# Fitting a helical minibinder to a fungal Ecp2 domain

A proline sits in a loop at one end of this binding site, offering its rigid, nonpolar ring to anything that can lie against it. Nearby, strands carry a patch of valines bordered by polar side chains. The target is an Ecp2 effector protein domain-containing protein from the fungal family Sordariaceae, and the binder is a helical miniprotein of 76 residues. All structures and binding outcomes here are computed predictions, with no assay behind them.

Target sequence: MITYRFLTLASLALALPLAAAAPTVSEALEIREVFSFEKWVDSIIANPDTALSPEQAIEAWTASTNGTSSEALSKRAASCVGMADQAYVPDAIICINTLASLGSQACVANAVAVFWTHGRAQVVGVAGPVAYVSTTCQKVAETAGKIMDQCTSGQFTGGQLSNVADNRMAVHLRLPS

Starting binder: ERRELRREFKEELREFGELLEEAGGSKDAEMMFLKTEYYRYLSDYMDNVDDEDLPDEETFEELFEILREFMEELRQ

At the start, the binder's second helix lays Phe33, Leu34 and Tyr38 across the target's valines. Its Tyr45, Pro55 and Leu63 gather around the target's proline, Pro129. Each trial alters the reference, meaning the best design so far. Every replacement is in the binder, and every residue numbered above 76 belongs to the target.

## Around the proline loop

Q: What happens when the third helix takes the replacement leucine 63 to phenylalanine?

A: The design is far less likely to bind, by the model. Leu63 rests against the target's Pro129 and Val130, whereas the variant cannot be placed reliably on the target. A rigid aromatic ring may be too bulky for this spot.

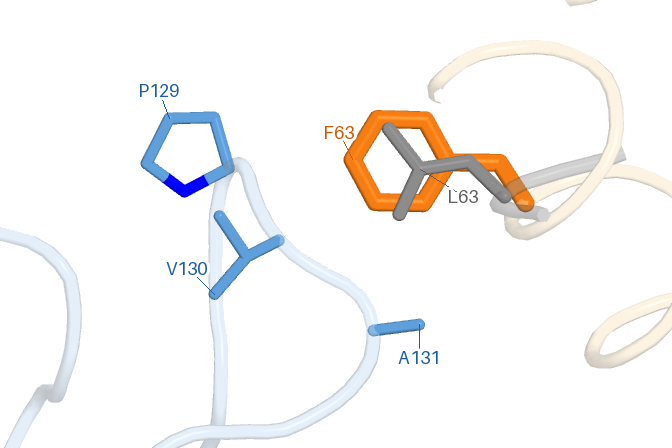
Leucine 63 to phenylalanine, with the old side chain in gray, the new one in orange, and the target's Pro129, Val130 and Ala131 in blue. The close-ups each come from a single predicted structure, whose polar contacts are dashed; some don't hold up in repeat predictions, and the text doesn't count them.

Q: What about aspartate 28 to serine, glutamate 37 to glutamine and leucine 63 to glutamine together?

A: The model rates binding as much less likely. In the reference, Asp28 lies in a loop with no lasting target contact, while Glu37 leans on the target's His172. The variant has no dependable binding position. A polar amide at 63 could suit the proline loop poorly, but its effect cannot be separated from the others.

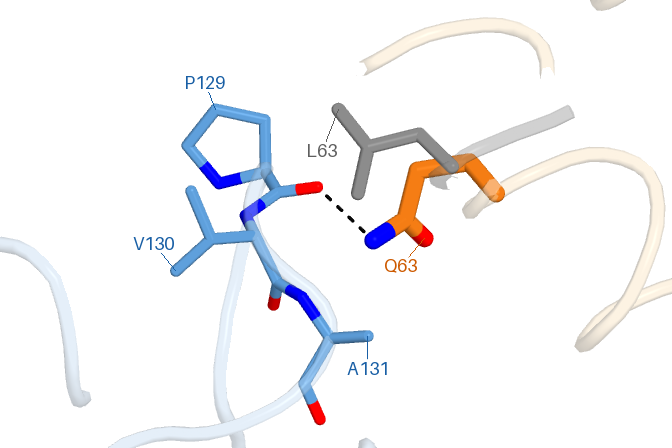
Leucine 63 to glutamine beside the target's Pro129, Val130 and Ala131.

Q: How does leucine 42 to aspartate, on the second helix, fare?

A: Predicted binding becomes far less likely. Leu42 only grazes the target's Gly128 and Pro129, yet with aspartate no convincing complex emerges. A carboxylate here probably loses surrounding water without finding a positive partner in return.

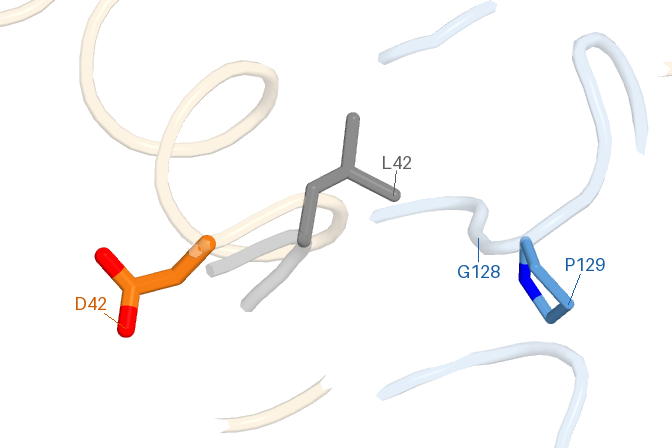
Leucine 42 to aspartate, overlaid on the earlier design's pose, near the target's Gly128 and Pro129.

## Across the strands

Q: What follows from tyrosine 41 to glutamine with proline 55 to leucine?

A: This pair is much less likely to bind, by the model. The reference's Tyr41 lies against the target's Val126, Ala127, Gly128 and Ala170, and hydrogen-bonds to the backbone of Gly128 and Asn167. The variant's placement is uncertain. Glutamine cannot supply the same broad ring, though losing the loop residue Pro55 from beside Pro129 may also matter.

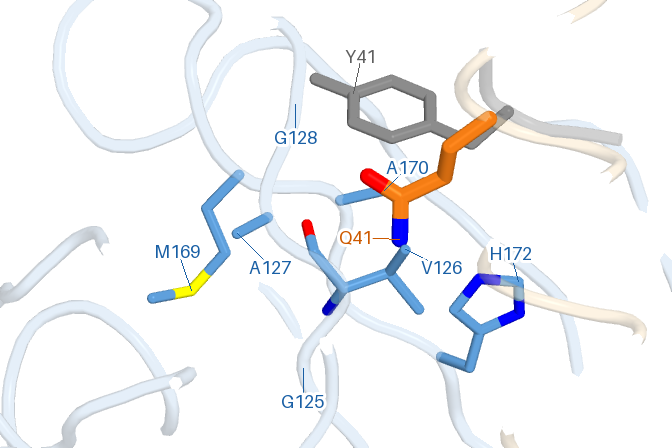
Tyrosine 41 to glutamine, overlaid on the earlier pose, with the target's Val126, Ala127, Gly128 and Ala170.

Q: And glutamate 30 to leucine, tyrosine 38 to isoleucine and tyrosine 41 to leucine?

A: The modelled chance of binding drops steeply, so the starting design remains the reference. There, Glu30 hydrogen-bonds to the target's Gln122, and Tyr38 covers Ala111, Val112 and Val126. The variant finds no clear position. None of its new side chains can form a hydrogen bond, which suggests that greasiness alone does not satisfy this surface.

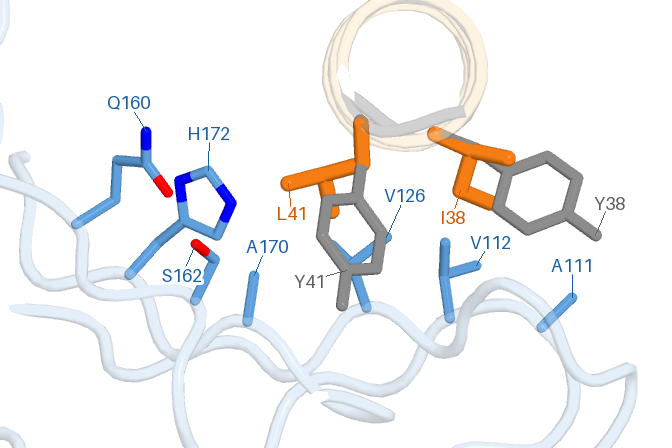
Tyrosine 41 to leucine and tyrosine 38 to isoleucine, overlaid on the earlier pose, with the target's Ala111, Val112, Val126 and Ala170.

Q: What does glutamate 37 to aspartate do?

A: It makes the design more likely to bind, by the model, and this becomes the reference. Where Glu37 rested against the target's His172, Asp37 forms a salt bridge with Arg174. The charge is unchanged, so a side chain one carbon shorter seems to position it better. Elsewhere, the binder's Phe33 trades Val124 for Pro176 and Ser177, while Tyr38 loses Val112 and Leu63 loses Val130.

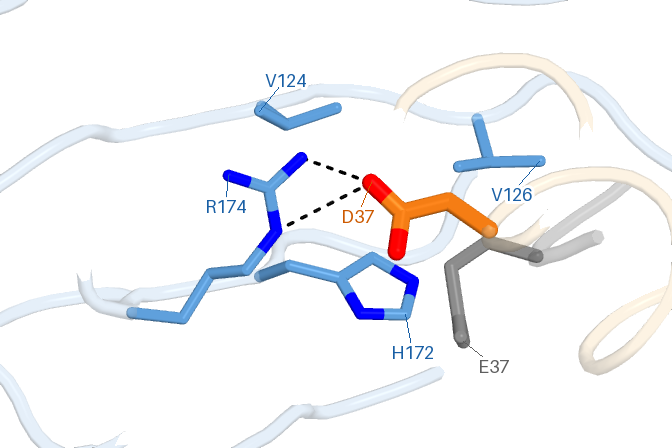
Glutamate 37 to aspartate among the target's Val124, Val126, His172 and Arg174.

Q: How do alanine 29 to glutamate, aspartate 37 to glycine and tyrosine 45 to phenylalanine fare together?

A: By the model, binding is far less likely. The reference's Ala29 brushes the target's Ser177 and its Tyr45 lies on Pro129, but the variant gives no trustworthy arrangement. Glycine removes the charge that pairs with Arg174 and tends to loosen helices. That is a plausible cause, though the other replacements may share the blame.

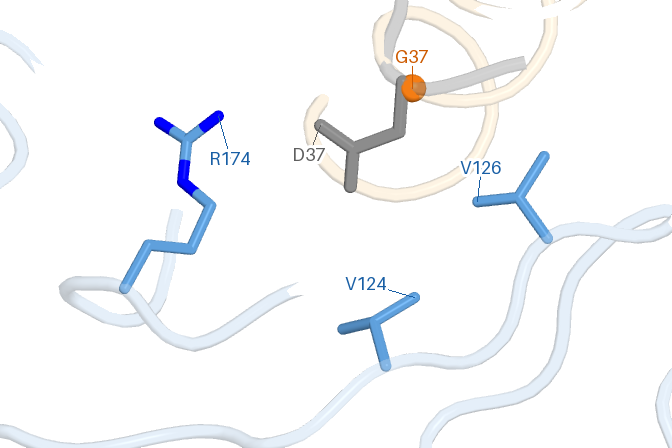
Aspartate 37 to glycine opposite the target's Val124, Val126 and Arg174.

## The third helix and the arginine flank

Q: What comes of aspartate 50 to glutamate, glutamate 62 to lysine and isoleucine 66 to valine?

A: The model finds this design less likely to bind. Loop position 50 makes no stable contact either way, and position 62 still only skims the target's Ala131. Ile66 sat snugly against Ala111 and Ala131, which the smaller valine hardly reaches. That looser fit may explain the decline, even though Leu63 regains Val130, but the charge reversal at 62 could contribute.

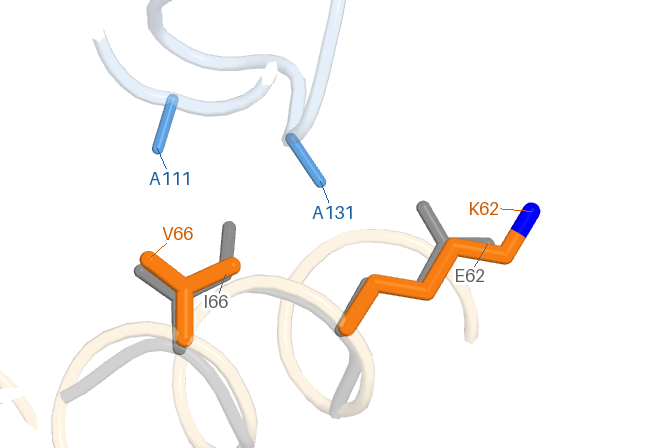
Isoleucine 66 to valine and glutamate 62 to lysine beside the target's Ala111 and Ala131.

Q: Back on the second helix, what is the effect of aspartate 37 to tryptophan?

A: The predicted likelihood of binding falls sharply. Tryptophan cannot make the salt bridge to the target's Arg174, and no reliable complex appears. Lost charge and added bulk are both likely costs.

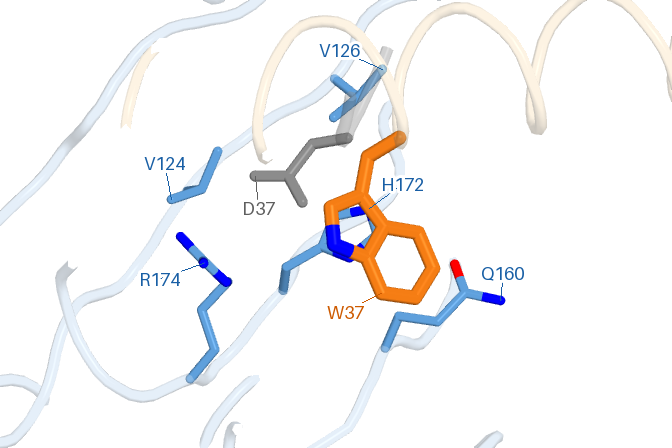
Aspartate 37 to tryptophan with the target's Val124, Val126, His172 and Arg174.

Q: How about threonine 59 to isoleucine, on the third helix?

A: This variant is less likely to bind, by the model. Either side chain makes only glancing contact with the target's Pro129 and Val130, and the binder's Leu63 picks up Val130 again. The contacts do not explain the result.

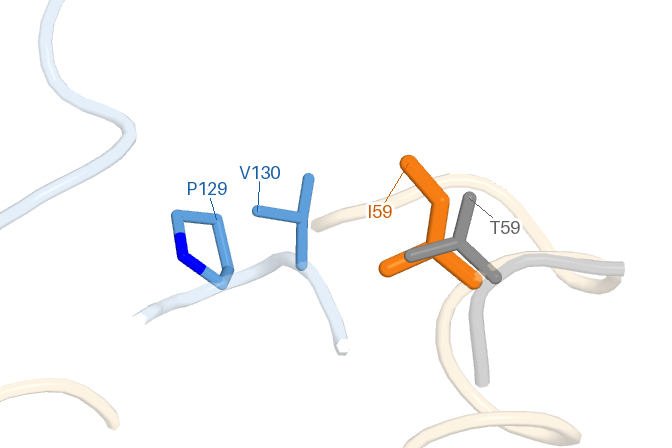
Threonine 59 to isoleucine near the target's Pro129 and Val130.

Q: What happens with leucine 42 to methionine, leucine 63 to isoleucine and methionine 71 to lysine?

A: Binding becomes more likely in the model, and all three replacements enter the reference. Leu42 only brushed the target's Ala127 and Gly128, whereas Met42 settles against Pro129. Ile63 gives up leucine's firm contact with that proline and lightly touches the loop. Position 71 has no steady partner before or after, and the binder's Tyr38 recovers Val112. Flexible methionine may be taking over at the proline, but no single replacement can claim the gain.

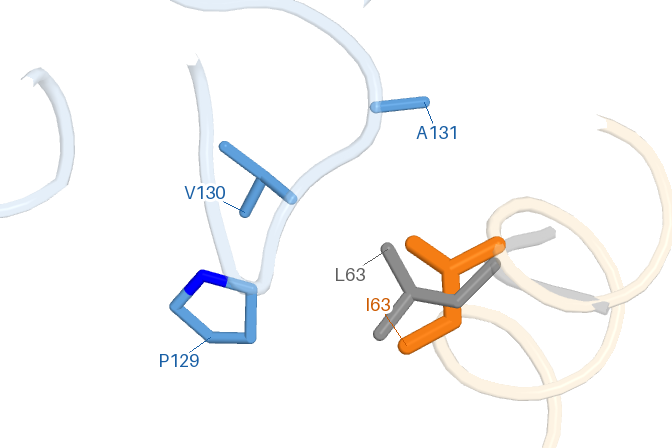
Leucine 63 to isoleucine alongside the target's Pro129, Val130 and Ala131.

Q: Where do alanine 29 to threonine and aspartate 37 to tyrosine lead?

A: To a design that the model considers much less likely to bind. Tyr37 lies against the target's His172 and Arg174 and hydrogen-bonds to the arginine, but the salt bridge is gone. Thr29 loses alanine's faint touch on Ser177. The binder also loses Glu30's hydrogen bond to Gln122, Phe33's contact with Pro176 and Tyr38's with Val112. Accommodating the large ring may shift the rest of the helix.

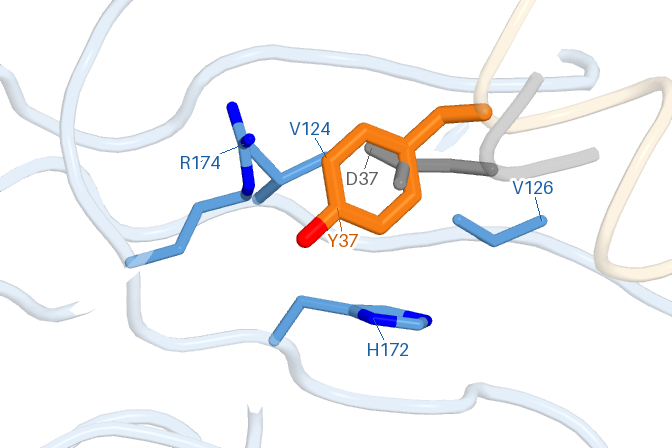
Aspartate 37 to tyrosine facing the target's Val124, Val126, His172 and Arg174.

Q: What does glutamate 62 to leucine change?

A: It leaves the design less likely to bind, by the model. Leucine presses against the target's Ala131, which glutamate scarcely reached, so the contacts do not account for the decline. Perhaps this peripheral position prefers a side chain that is comfortable in water.

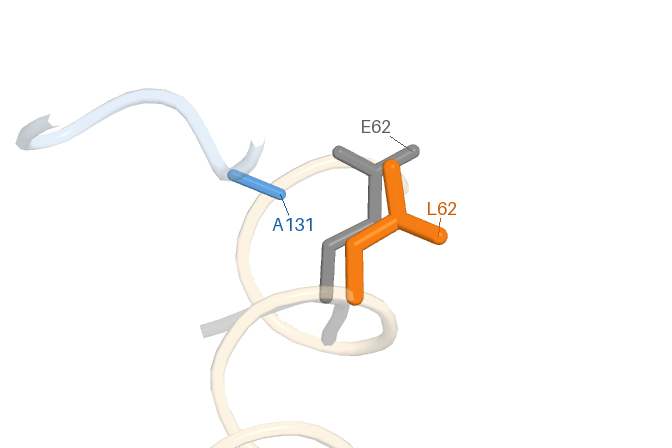
Glutamate 62 to leucine next to the target's Ala131.

## Beside the target's C-terminus

Q: How do alanine 29 to proline and phenylalanine 33 to tyrosine turn out?

A: The model judges the pair more likely to bind, and both are carried into the reference. Tyr33 keeps the ring contacts with the target's Arg174 and Ser177, drops Pro176, and gains a hydrogen bond to Asp85. Pro29, like alanine, just grazes Ser177. The new hydroxyl is an appealing explanation, but proline is often well suited to a helix's first turn, where this one sits, and either could help.

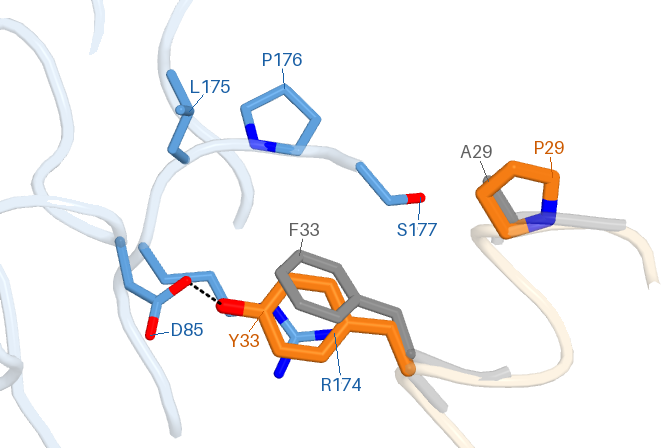
Phenylalanine 33 to tyrosine and alanine 29 to proline with the target's Asp85, Arg174, Pro176 and Ser177.

Q: What about glutamate 30 to histidine with isoleucine 66 to valine?

A: Together they make modelled binding far less likely. Glu30 hydrogen-bonds to the target's Gln122 and has a backbone hydrogen bond with Ser177. His30 makes neither, only brushing those residues and Val114. Val66 keeps its contacts with Ala111 and Ala131 this time, so the lost hydrogen bonds are the likelier cause.

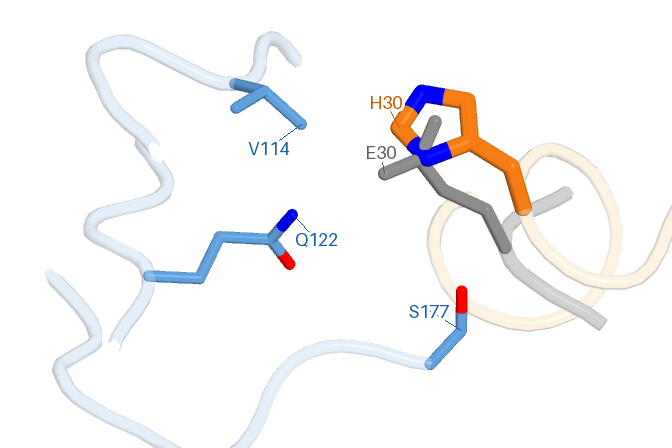
Glutamate 30 to histidine near the target's Val114, Gln122 and Ser177.

## Along the loop from Gly128 to Ala131

Q: What results from threonine 59 to arginine and glutamate 62 to tryptophan?

A: The design is much less likely to bind, by the model. In the current reference, Thr59 skims the target's Pro129 and Val130, and Glu62 now rests on Ala131. The variant cannot be positioned with confidence. Two large side chains may crowd the loop.

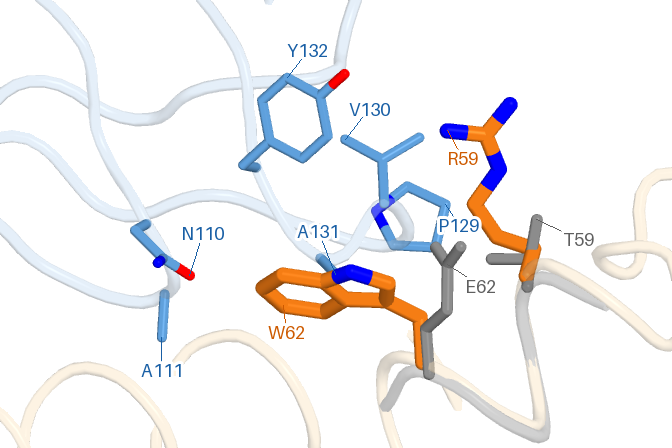
Threonine 59 to arginine and glutamate 62 to tryptophan, overlaid on the earlier pose, with the target's Pro129, Val130, Ala131 and Tyr132.

Q: And glutamate 62 to arginine on its own?

A: The prediction is that binding becomes less likely. Arginine keeps only a trace of glutamate's contact with the target's Ala131. Since leucine made that contact and also fared worse, losing the negative charge may matter more than losing the packing.

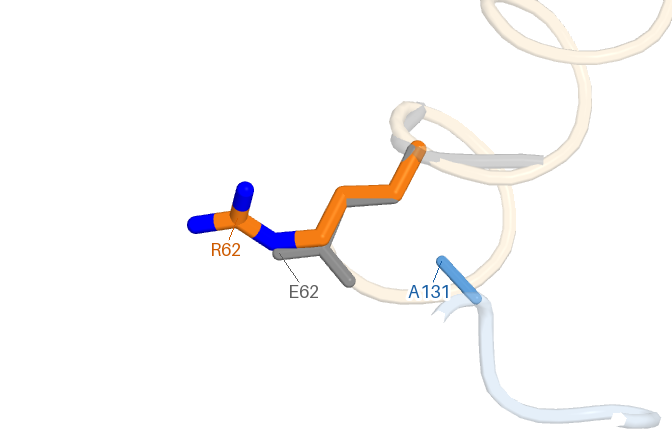
Glutamate 62 to arginine beside the target's Ala131.

Q: How does the design respond to tyrosine 41 to tryptophan with isoleucine 63 to methionine?

A: Its modelled chance of binding is far lower, and the reference stands. Tyr41 fits against the target's Val126, Ala127, Gly128 and Ala170 while hydrogen-bonding to the Gly128 backbone, and Ile63 now leans on Ala131. No credible placement emerges for the variant. Tryptophan is larger and lacks tyrosine's hydroxyl, which may spoil that fit, although methionine's share is unknown.

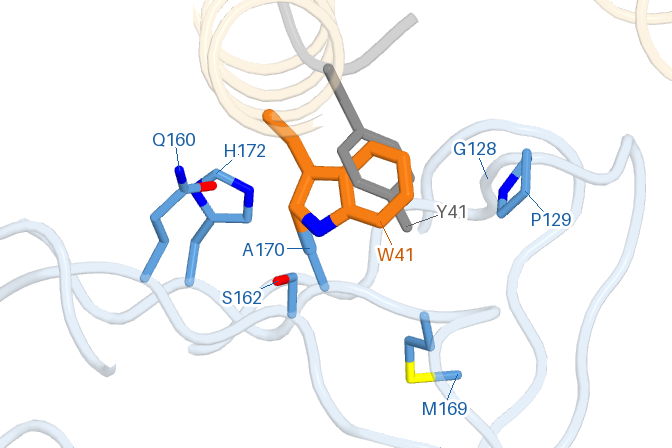
Tyrosine 41 to tryptophan among the target's Gly128, Pro129, Ala170 and His172.

## The whole interface

The best design is the one that introduces Pro29 and Tyr33, while retaining Asp37, Met42, Ile63 and Lys71 from earlier trials. By the model, it is far more likely to bind than the starting design, and its interface is predicted with confidence.

Final binder: ERRELRREFKEELREFGELLEEAGGSKDPEMMYLKTDYYRYMSDYMDNVDDEDLPDEETFEEIFEILREFKEELRQ

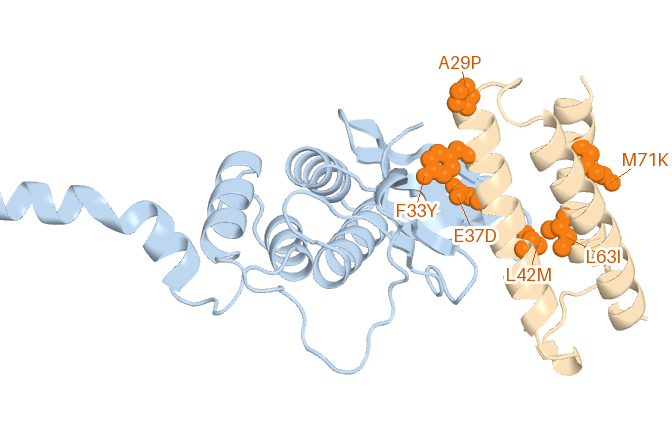
The final complex, with the target in pale blue, the binder in pale orange, and side chains that differ from the start as orange spheres.

The predictions favor a binder helix that combines nonpolar packing with well-placed polar groups. At the polar end, that means glutamate at 30 for the target's Gln122, tyrosine at 33 for Asp85, and a short acid at 37 for Arg174. Of the retained replacements, only Asp37 shows its benefit in isolation. In the middle, the binder's Leu34 and Tyr38 cover the valine patch and Ala111, while Tyr41 supplies both a ring and a hydrogen bond to the target's backbone. Every variant lacking Tyr41 is predicted to fare far worse, though each carries other replacements too.

Around the target's Pro129, the model favors the nonpolar surfaces of Met42, Tyr45 and Pro55. On the third helix, Ile63, Ile66 and Phe70 cover the target's Ala111 and Ala131 between them, with threonine at 59 and glutamate at 62 preferred over the alternatives tried.

The predictions argue against aspartate at 42, phenylalanine at 63, a bulky neutral ring at 37 and, less directly, a smaller side chain at 66. They also caution against making the rim greasier, since an added contact there can still come with a lower predicted chance of binding.